How does a small protein hold on to a surface that is greasy in the middle and charged around the edge? The target here is an HPt domain-containing protein from an unclassified member of the Bacteroidota; such domains typically relay phosphate in bacterial signalling. Without a single laboratory measurement, every structure here is computed, and every effect is called from a structure prediction model's own confidence in the interface.

The target's sequence is METETKHINLSYLSQISGGSKDFELEMMQMFIDQIPDAITNLGIAVDSKDWDRVRAISHKAKSSVGIFGMNEIKDNLFFIEKNAKELSNLDEIKTVFDKTKKLIDEAMEELKNQINS

The binder, a minibinder of 71 residues, starts as DDEDDRDEMIEFILDLARRIFKRRLARAKGDDDKRRKVVRSYYRILRRLAPFAGDGAKDRVLEAIREARRQ

Computed backbone of the complex, before any changes:
């Protein structure tokens, strides 16, 4: 069965769940419910140049997207986290955040499709 | 890097799994068979997480297992 997706990879979630589809669906739904607030708060922190808060939020978001194999999004969040911590490339953080928000929106649609299929 | 990221991902999964567990327990109120199934399902997931936990997350996984047993 080919359920390939552009931004997500569900193999890790399947390993942890032991094949329990009900648990996997609930994990996906909880992510969908929580990630918009996290991304909104990250955007506010970026816009207000609160780099300590940018570091903290991007660090936590990196862990949550990792569960769903969102490797490109994870790499972008790592870039944001690292540069906010080091106070380097600060003008690029907004650009990478804007790109990452779009990627997260697309990944969320992929998750919703998995839940509704 | 990798070990810190893994342990933090495990803790996030534990938080999500606990919320799912609590929600399912609430839906099973008054139904002992359903409640036992919910506890067993949660316990199995926690046991599957344990091999992936490094030293930083292992105590958290064990604590969650003990909490599940008290239910």
């Amino acid at each position: 069965m080919e359920t390939e997706t552009k931004h997500i990879n569900l193999s890790y979630l399947s390993q942890i769940s032991g094949g329990s589809k009900d648990f996997e669906l609930e994990m996906m739904q909880m992510f969908i419910d929580q990630i918009p607030d996290a991304i909104t708060n990250l955007g506010i922190a970026v816009d207000s140049k609160d780099w300590d808060r940018v570091r903290a939020i991007s660090h936590k978001a990196k862990s949550s997207v990792g569960i769903f194999g969102m490797n490109e999004i994870k790499d972008n969040l790592f870039f944001i986290e690292k540069n906010a911590k080091e106070l380097s490339n600060l003008d690029e953080i907004k650009t990478v955040f804007d790109k990452t928000k779009k990627l997260i929106d697309e990944a969320m649609e992929e998750l919703k499709n998995q839940i509704n299929s | 890097d990798d070990e810190d990221d893994r342990d933090e991902m495990i803790e996030f999964i534990l938080d999500l799994a606990r919320r799912i567990f609590k929600r399912r327990l609430a839906r099973a109120k008054g139904d002992d068979d359903k409640r036992r199934k919910v506890v067993r399902s949660y316990y199995r997931i926690l046991r599957r997480l344990a091999p992936f936990a490094g030293d930083g997350a292992k105590d958290r996984v064990l604590e969650a297992i003990r909490e599940a047993r008290r239910q």

On the target, Phe23, Met27, Met30, Ile16 and Ile67 offer oily surface. Around them stand acidic Asp22 and Glu26, basic Lys62 and Lys74, and polar His59 and Gln34. A binder must bury the first group without leaving the second unanswered. The starting design lays two helices here: helix 1 supplies most of the contacts, and helix 2 adds Ile45, Arg48 and Leu49 near Phe23 and Ile16. Each mutant below is built on the incumbent, the best design so far.

## Mutant 1: positions 16 and 19

What happens to binding in the variant with phenylalanine in place of both Leu16 and Arg19?

Result: It likely stays put, and the incumbent remains. On helix 1, Leu16 lies against the target's Met27 and Met30; Phe16 keeps both and adds Phe23 and Glu26. Arg19, however, gives up Met30 and a hydrogen bond to Gln34, and Phe19 finds no lasting partner. Perhaps the gain and the loss offset each other, though the pair cannot be separated.

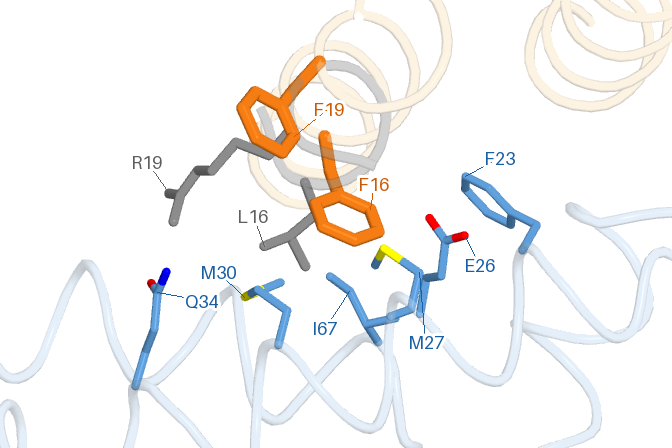
Phenylalanine in place of Leu16 and Arg19, near target residues Phe23, Glu26, Met27, Met30, Gln34 and Ile67; old side chains are gray, new ones orange and the target's blue. Only one of the repeated predictions is pictured each time, with dashes for its possible hydrogen bonds; the text follows the consensus of the predictions, so the two can differ.

## Mutant 2: position 17

Which better describes the variant with serine in place of Ala17: a stronger binder than the incumbent, or a weaker one?

Result: Neither; it is predicted to bind equivalently, and the incumbent stays. This helix 1 residue sits against the target's Phe23 before and after the change. Serine is only a little larger than alanine, which probably explains why the contact survives.

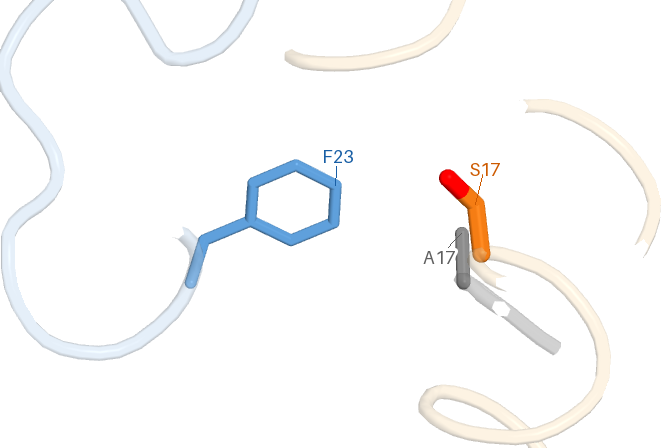
Serine in place of Ala17, beside the target's Phe23.

## Mutant 3: positions 8 and 19

Is the interaction with the target likely to be reinforced by aspartate in place of Glu8 together with asparagine in place of Arg19?

Result: No, it is likely left as is, and neither change is kept. Near the start of helix 1, Glu8 hydrogen-bonds to the target's His59, and the shorter Asp8 does the same. Asn19 loses Arg19's contacts with Met30 and Gln34. The prediction seems to tolerate that loss, at least in this pairing.

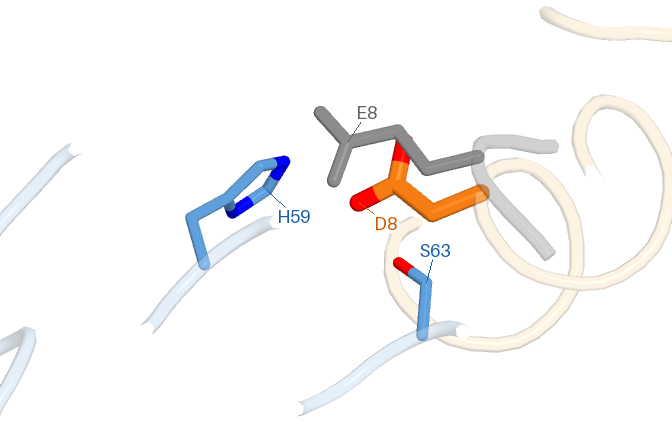
Aspartate in place of Glu8, with target residues His59 and Ser63.

## Mutant 4: position 8

Judge the variant with methionine in place of Glu8: does binding to the target drop?

Result: No, it is predicted to hold steady, so the incumbent stays. Glu8's hydrogen bond to His59 has no counterpart, because methionine's side chain cannot form an ordinary one, and the model does not place Met8 reliably. The likely inference is that this bond contributes little to the prediction.

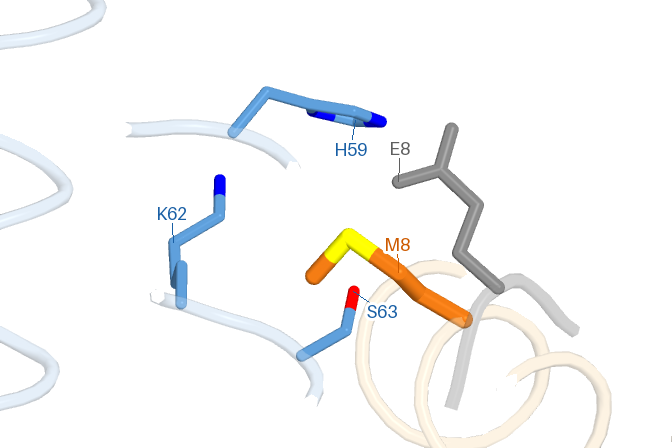
Methionine in place of Glu8, with target residues His59, Lys62 and Ser63.

## Mutant 5: positions 8 and 45

What happens to binding in the variant with aspartate in place of Glu8 and valine in place of Ile45?

Result: It likely stays put, and both changes are set aside. This time Asp8 only grazes His59 and Ser63. On helix 2, Val45 still rests against the target's Phe23, as Ile45 does. Valine is smaller but equally oily, which may be why that contact persists.

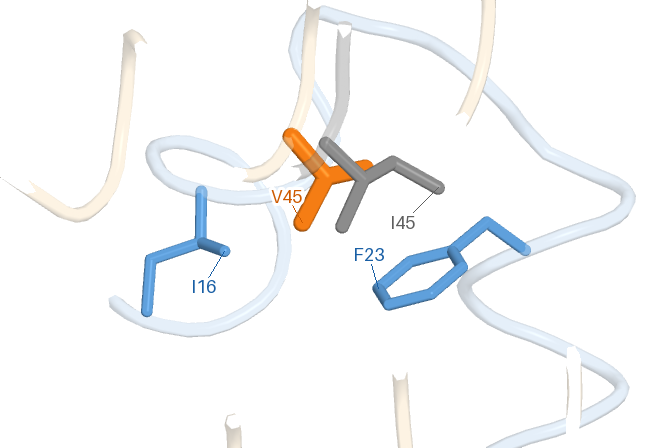
Valine in place of Ile45, with target residues Ile16 and Phe23.

## Mutant 6: position 9

Which better describes the variant with glutamate in place of Met9: a stronger binder than the incumbent, or a weaker one?

Result: A stronger binder, by prediction, and Glu9 is carried forward. On helix 1, Met9 covers the target's Tyr12, Gly66 and Ile67. Glu9 keeps Gly66, gains Ser63 and forms a salt bridge with Lys74. Since this is the only change, the gain belongs to it; pairing a negative charge with a lysine is the likely reason.

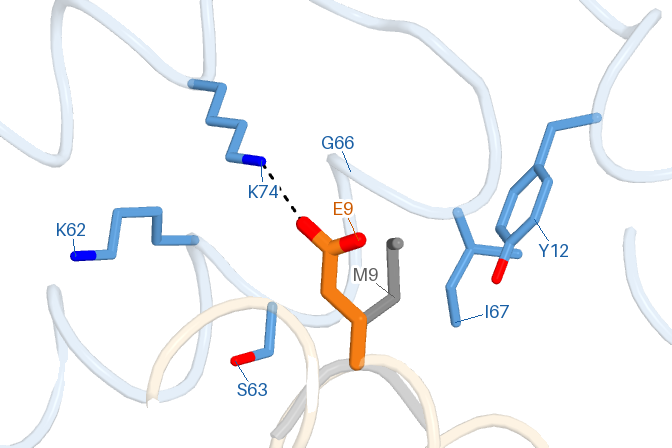
Glutamate in place of Met9, with target residues Tyr12, Lys62, Ser63, Gly66, Ile67 and Lys74.

## Mutant 7: position 8

Is the interaction with the target likely to be reinforced by asparagine in place of Glu8?

Result: No, it is likely left as is, and Glu8 stays in the incumbent. Asn8 still hydrogen-bonds to His59 but no longer lies against it. Asparagine is polar without being charged, so a full negative charge appears unnecessary here.

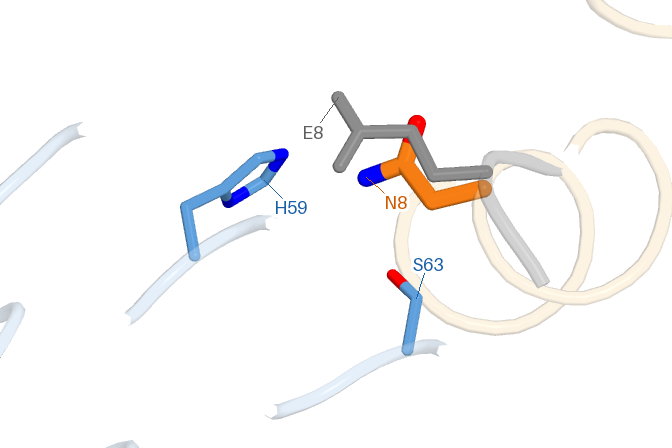
Asparagine in place of Glu8, with target residues His59 and Ser63.

## Mutant 8: position 23

Judge the variant with tryptophan in place of Arg23: does binding to the target drop?

Result: Yes, it is predicted to drop, and the change is rejected. Arg23, on helix 1, forms a salt bridge with the target's Glu26; Trp23 makes no lasting contact. Nearby, Arg27 also loses its bridge to Glu26, Ile13 leaves the target's Tyr12, and Ile20 leaves Met27. The plausible reason is that a bulky, uncharged ring cannot answer Glu26's charge.

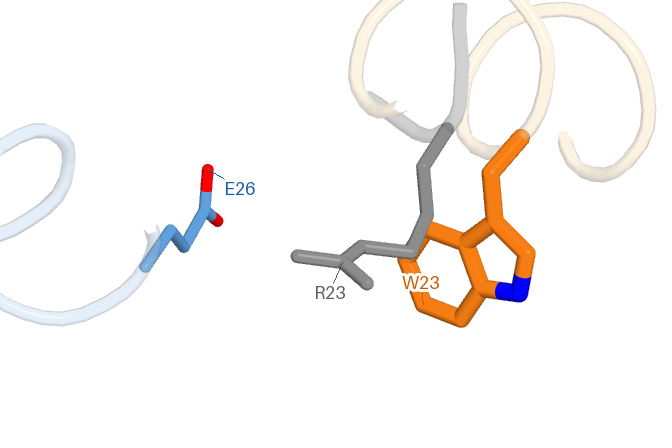
Tryptophan in place of Arg23, beside the target's Glu26.

## Mutant 9: positions 9 and 16

What happens to binding in the variant with leucine in place of Glu9 and histidine in place of Leu16?

Result: It likely goes down, and the incumbent keeps Glu9 and Leu16. Neither new side chain is placed with confidence. What disappears is clearer: Glu9's salt bridge with Lys74, and Leu16's cover over Met27 and Met30. Leucine cannot replace the charge pairing, a likely part of the cost, but the two changes are not told apart.

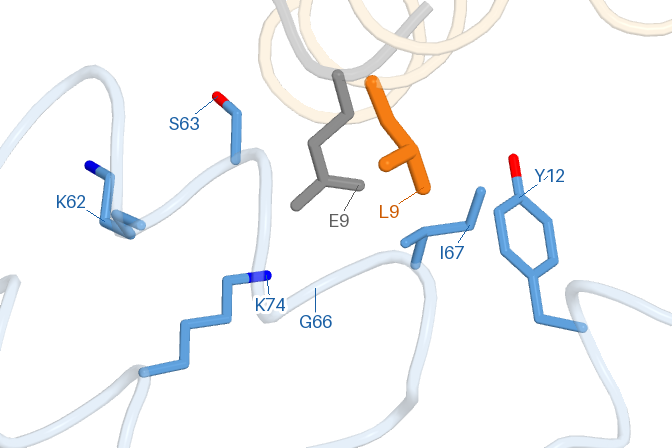
Leucine in place of Glu9, with target residues Tyr12, Lys62, Ser63, Gly66, Ile67 and Lys74.

## Mutant 10: positions 5 and 23

Which better describes the variant with serine in place of Asp5 and aspartate in place of Arg23: a stronger binder than the incumbent, or a weaker one?

Result: A weaker one, by prediction, and neither change is kept. Asp5 gives up a salt bridge with the target's Lys62, while Ser5 hydrogen-bonds to Lys74. Asp23 puts a negative charge near Glu26, where Arg23 had made a bridge, and Arg27's bridge goes too. Repulsion between like charges is a likely contributor, though the shares remain unknown.

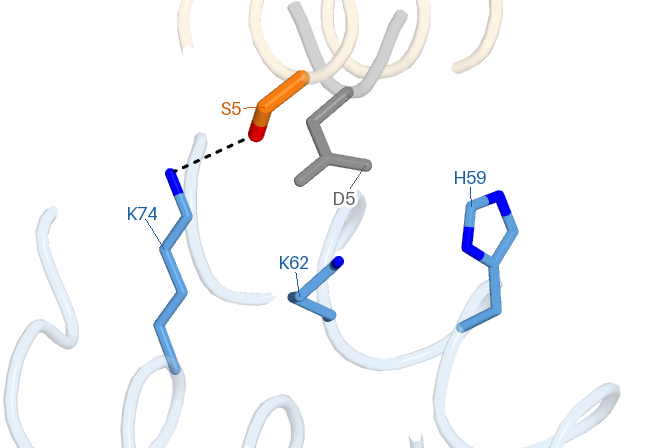
Serine in place of Asp5, with target residues His59, Lys62 and Lys74.

## Mutant 11: position 12

Is the interaction with the target likely to be reinforced by tyrosine in place of Phe12?

Result: Yes, it is likely reinforced, and Tyr12 joins Glu9 in the incumbent. On helix 1, the binder's residue 12 meets the target's Ser64 and Ile67 both before and after. Glu9 gains Ile67, while Arg27 loses its bridge to Glu26. Tyrosine keeps the aromatic ring and adds a polar group, but the contacts do not show why that helps.

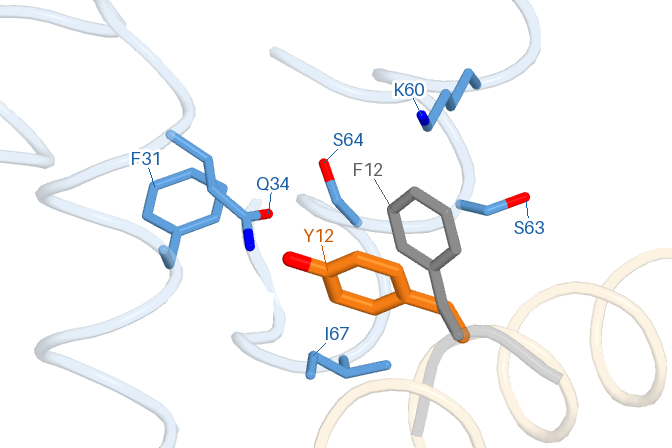
Tyrosine in place of Phe12, with target residues Phe31, Gln34, Lys60, Ser63, Ser64 and Ile67.

## Mutant 12: position 10

Judge the variant with phenylalanine in place of Ile10: does binding to the target drop?

Result: Yes, it is predicted to drop, and Ile10 stays. This helix 1 residue only brushes the target's Tyr12, whichever side chain it carries. Elsewhere Ile13 even gains Ile16, and Arg27 regains its bridge to Glu26. The listed contacts therefore leave the decline unexplained.

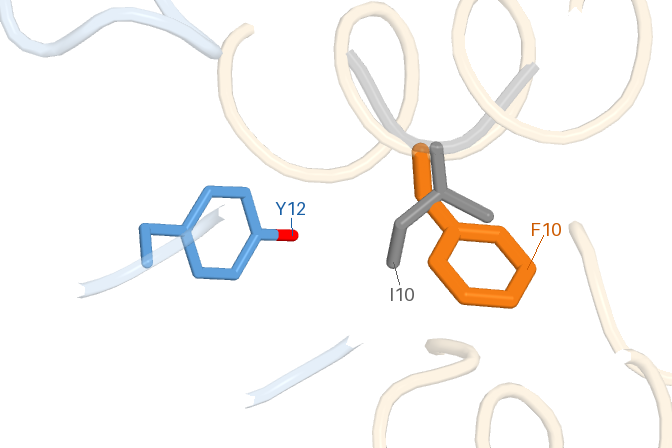
Phenylalanine in place of Ile10, beside the target's Tyr12.

## Mutant 13: positions 8 and 48

What happens to binding in the variant with serine in place of Glu8 and glutamine in place of Arg48?

Result: It likely goes down, and both changes are dropped. Ser8 loses the hydrogen bond to His59 and only skims His59 and Ser63. On helix 2, Gln48 keeps Ile16 and Gly18 but leaves Ser17. Both replacements are shorter than the originals, which may cost reach; which one matters more stays open.

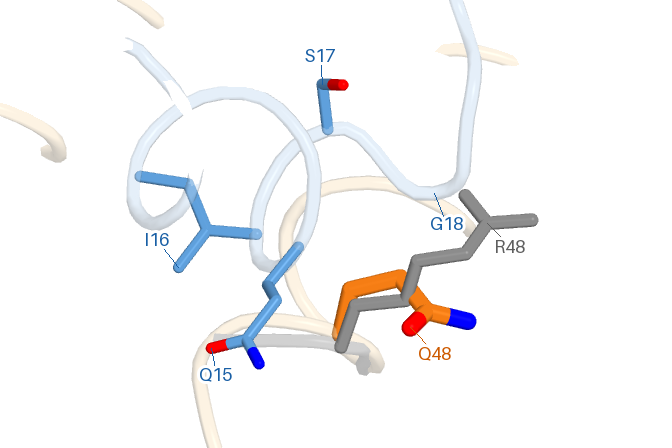
Glutamine in place of Arg48, with target residues Gln15, Ile16, Ser17 and Gly18.

## Mutant 14: position 24

Which better describes the variant with methionine in place of Arg24: a stronger binder than the incumbent, or a weaker one?

Result: Neither; it is predicted to bind equivalently, so Arg24 remains. On helix 1, Arg24 bridges to the target's Glu26. Met24 instead settles against Asp22 and Phe23, while Arg27 takes up a bridge to Glu26. That substitution of one arginine for another may be why the loss is absorbed.

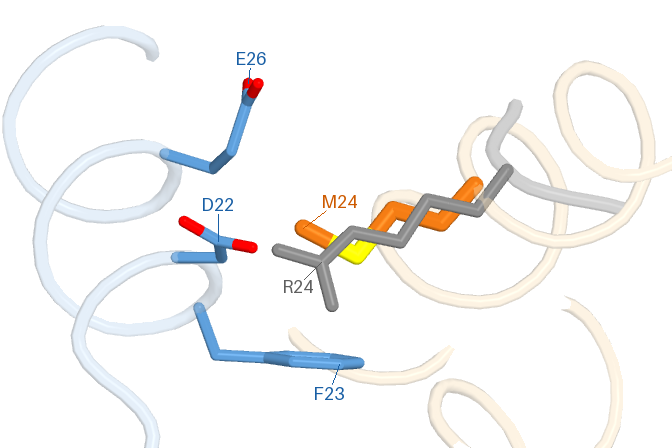
Methionine in place of Arg24, with target residues Asp22, Phe23 and Glu26.

## Mutant 15: positions 6 and 16

Is the interaction with the target likely to be reinforced by glutamate in place of Arg6 together with histidine in place of Leu16?

Result: Yes, it is likely reinforced, and both changes are carried forward. Arg6 only grazes the target's Tyr12, and Glu6 has no lasting contact. His16 keeps Leu16's hold on Met27 and Met30 and adds a hydrogen bond to Gln34. A ring that is also polar plausibly suits this mixed spot, but the pair shares the credit.

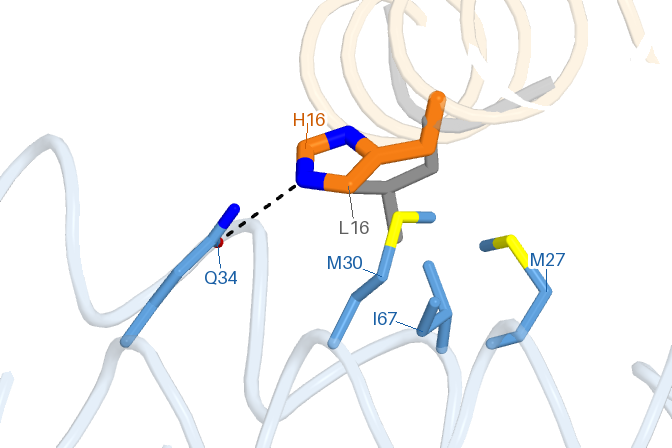
Histidine in place of Leu16, with target residues Met27, Met30, Gln34 and Ile67.

## Mutant 16: positions 8 and 41

Judge the variant with aspartate in place of Glu8 and phenylalanine in place of Ser41: does binding to the target drop?

Result: No, it is predicted to climb, and both changes enter the incumbent. Glu8 currently rests against His59; Asp8 hydrogen-bonds to it. On helix 2, Ser41 has no lasting contact, whereas Phe41 covers Ser20 and Phe23. New oily, aromatic contact is a reasonable explanation, though the changes are untested apart.

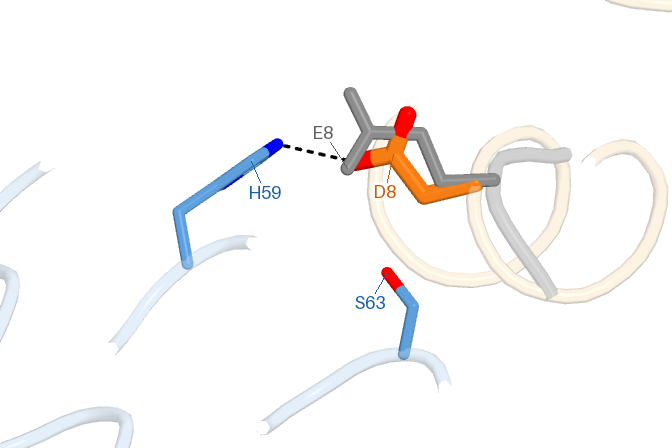
Aspartate in place of Glu8, with target residues His59 and Ser63.

## Mutant 17: positions 11 and 45

What happens to binding in the variant with aspartate in place of Glu11 and valine in place of Ile45?

Result: It likely goes up, and both changes are kept. Residue 11 has no lasting target contact in either form. Val45 holds on to Phe23 but gives up Ile16 and Ser17, as expected of a smaller side chain. Arg19 gains Met30, yet the contacts do not clearly account for the improvement.

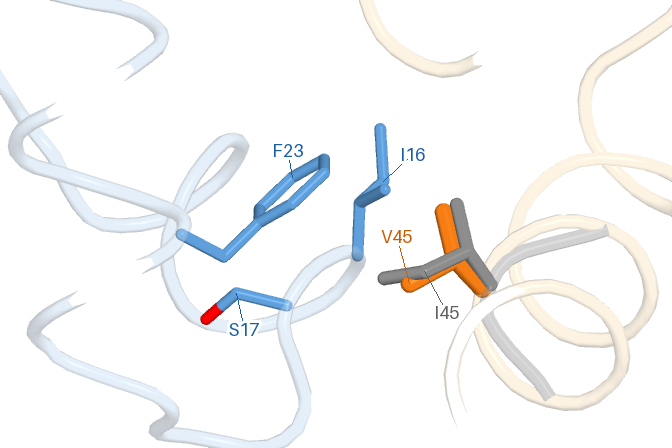
Valine in place of Ile45, with target residues Ile16, Ser17 and Phe23.

## What this target wants

Mutant 17 is the last and the overall best, predicted to be far better than the starting design. Its sequence is DDEDDEDDEIDYILDHARRIFKRRLARAKGDDDKRRKVVRFYYRVLRRLAPFAGDGAKDRVLEAIREARRQ

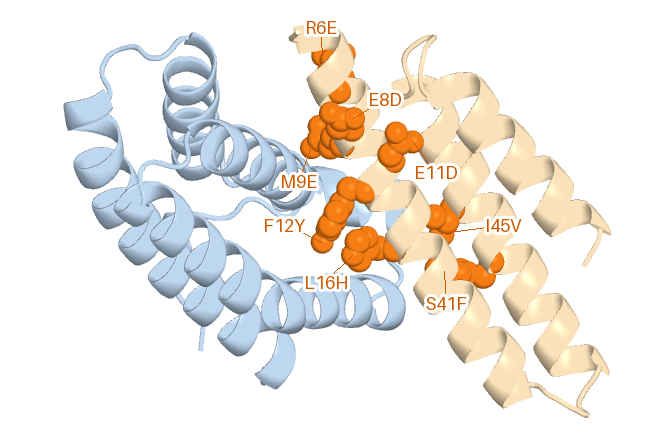
The whole final complex, target pale blue and binder pale orange, with the side chains that differ from the start shown as orange spheres.

What do the predictions favor? First, an oily core on helix 1: Ile13, Ala17 and Ile20 lie against the target's Ile16, Phe23, Met27 and Met30, among others. Position 16 belongs here too, and histidine can serve there, but its record is mixed: down alongside Leu9, up alongside Glu6.

Second, charges that match. Glutamate at position 9, facing Lys74, is a gain seen on its own. Arg23 faces Glu26; tryptophan there is predicted to weaken binding, and aspartate does so in company with Ser5. Avoid giving up positive charge at 23. Position 24 is more forgiving, since methionine costs nothing visible.

Third, an aromatic ring with a polar group at position 12, where tyrosine beats phenylalanine for reasons the contacts leave open. Avoid phenylalanine at position 10, also without a clear reason.

Position 8 tolerates methionine and asparagine, and aspartate's outcome depends on its companions, so His59 looks like a modest anchor. On helix 2, an aromatic at 41 and a small oily residue at 45 both reach Phe23, and both appear in improved pairs without being proven alone. Arg48 and Leu49 complete the hold near Ile16; keeping arginine at 48 is the cautious choice, as its only replacement was tried alongside Ser8.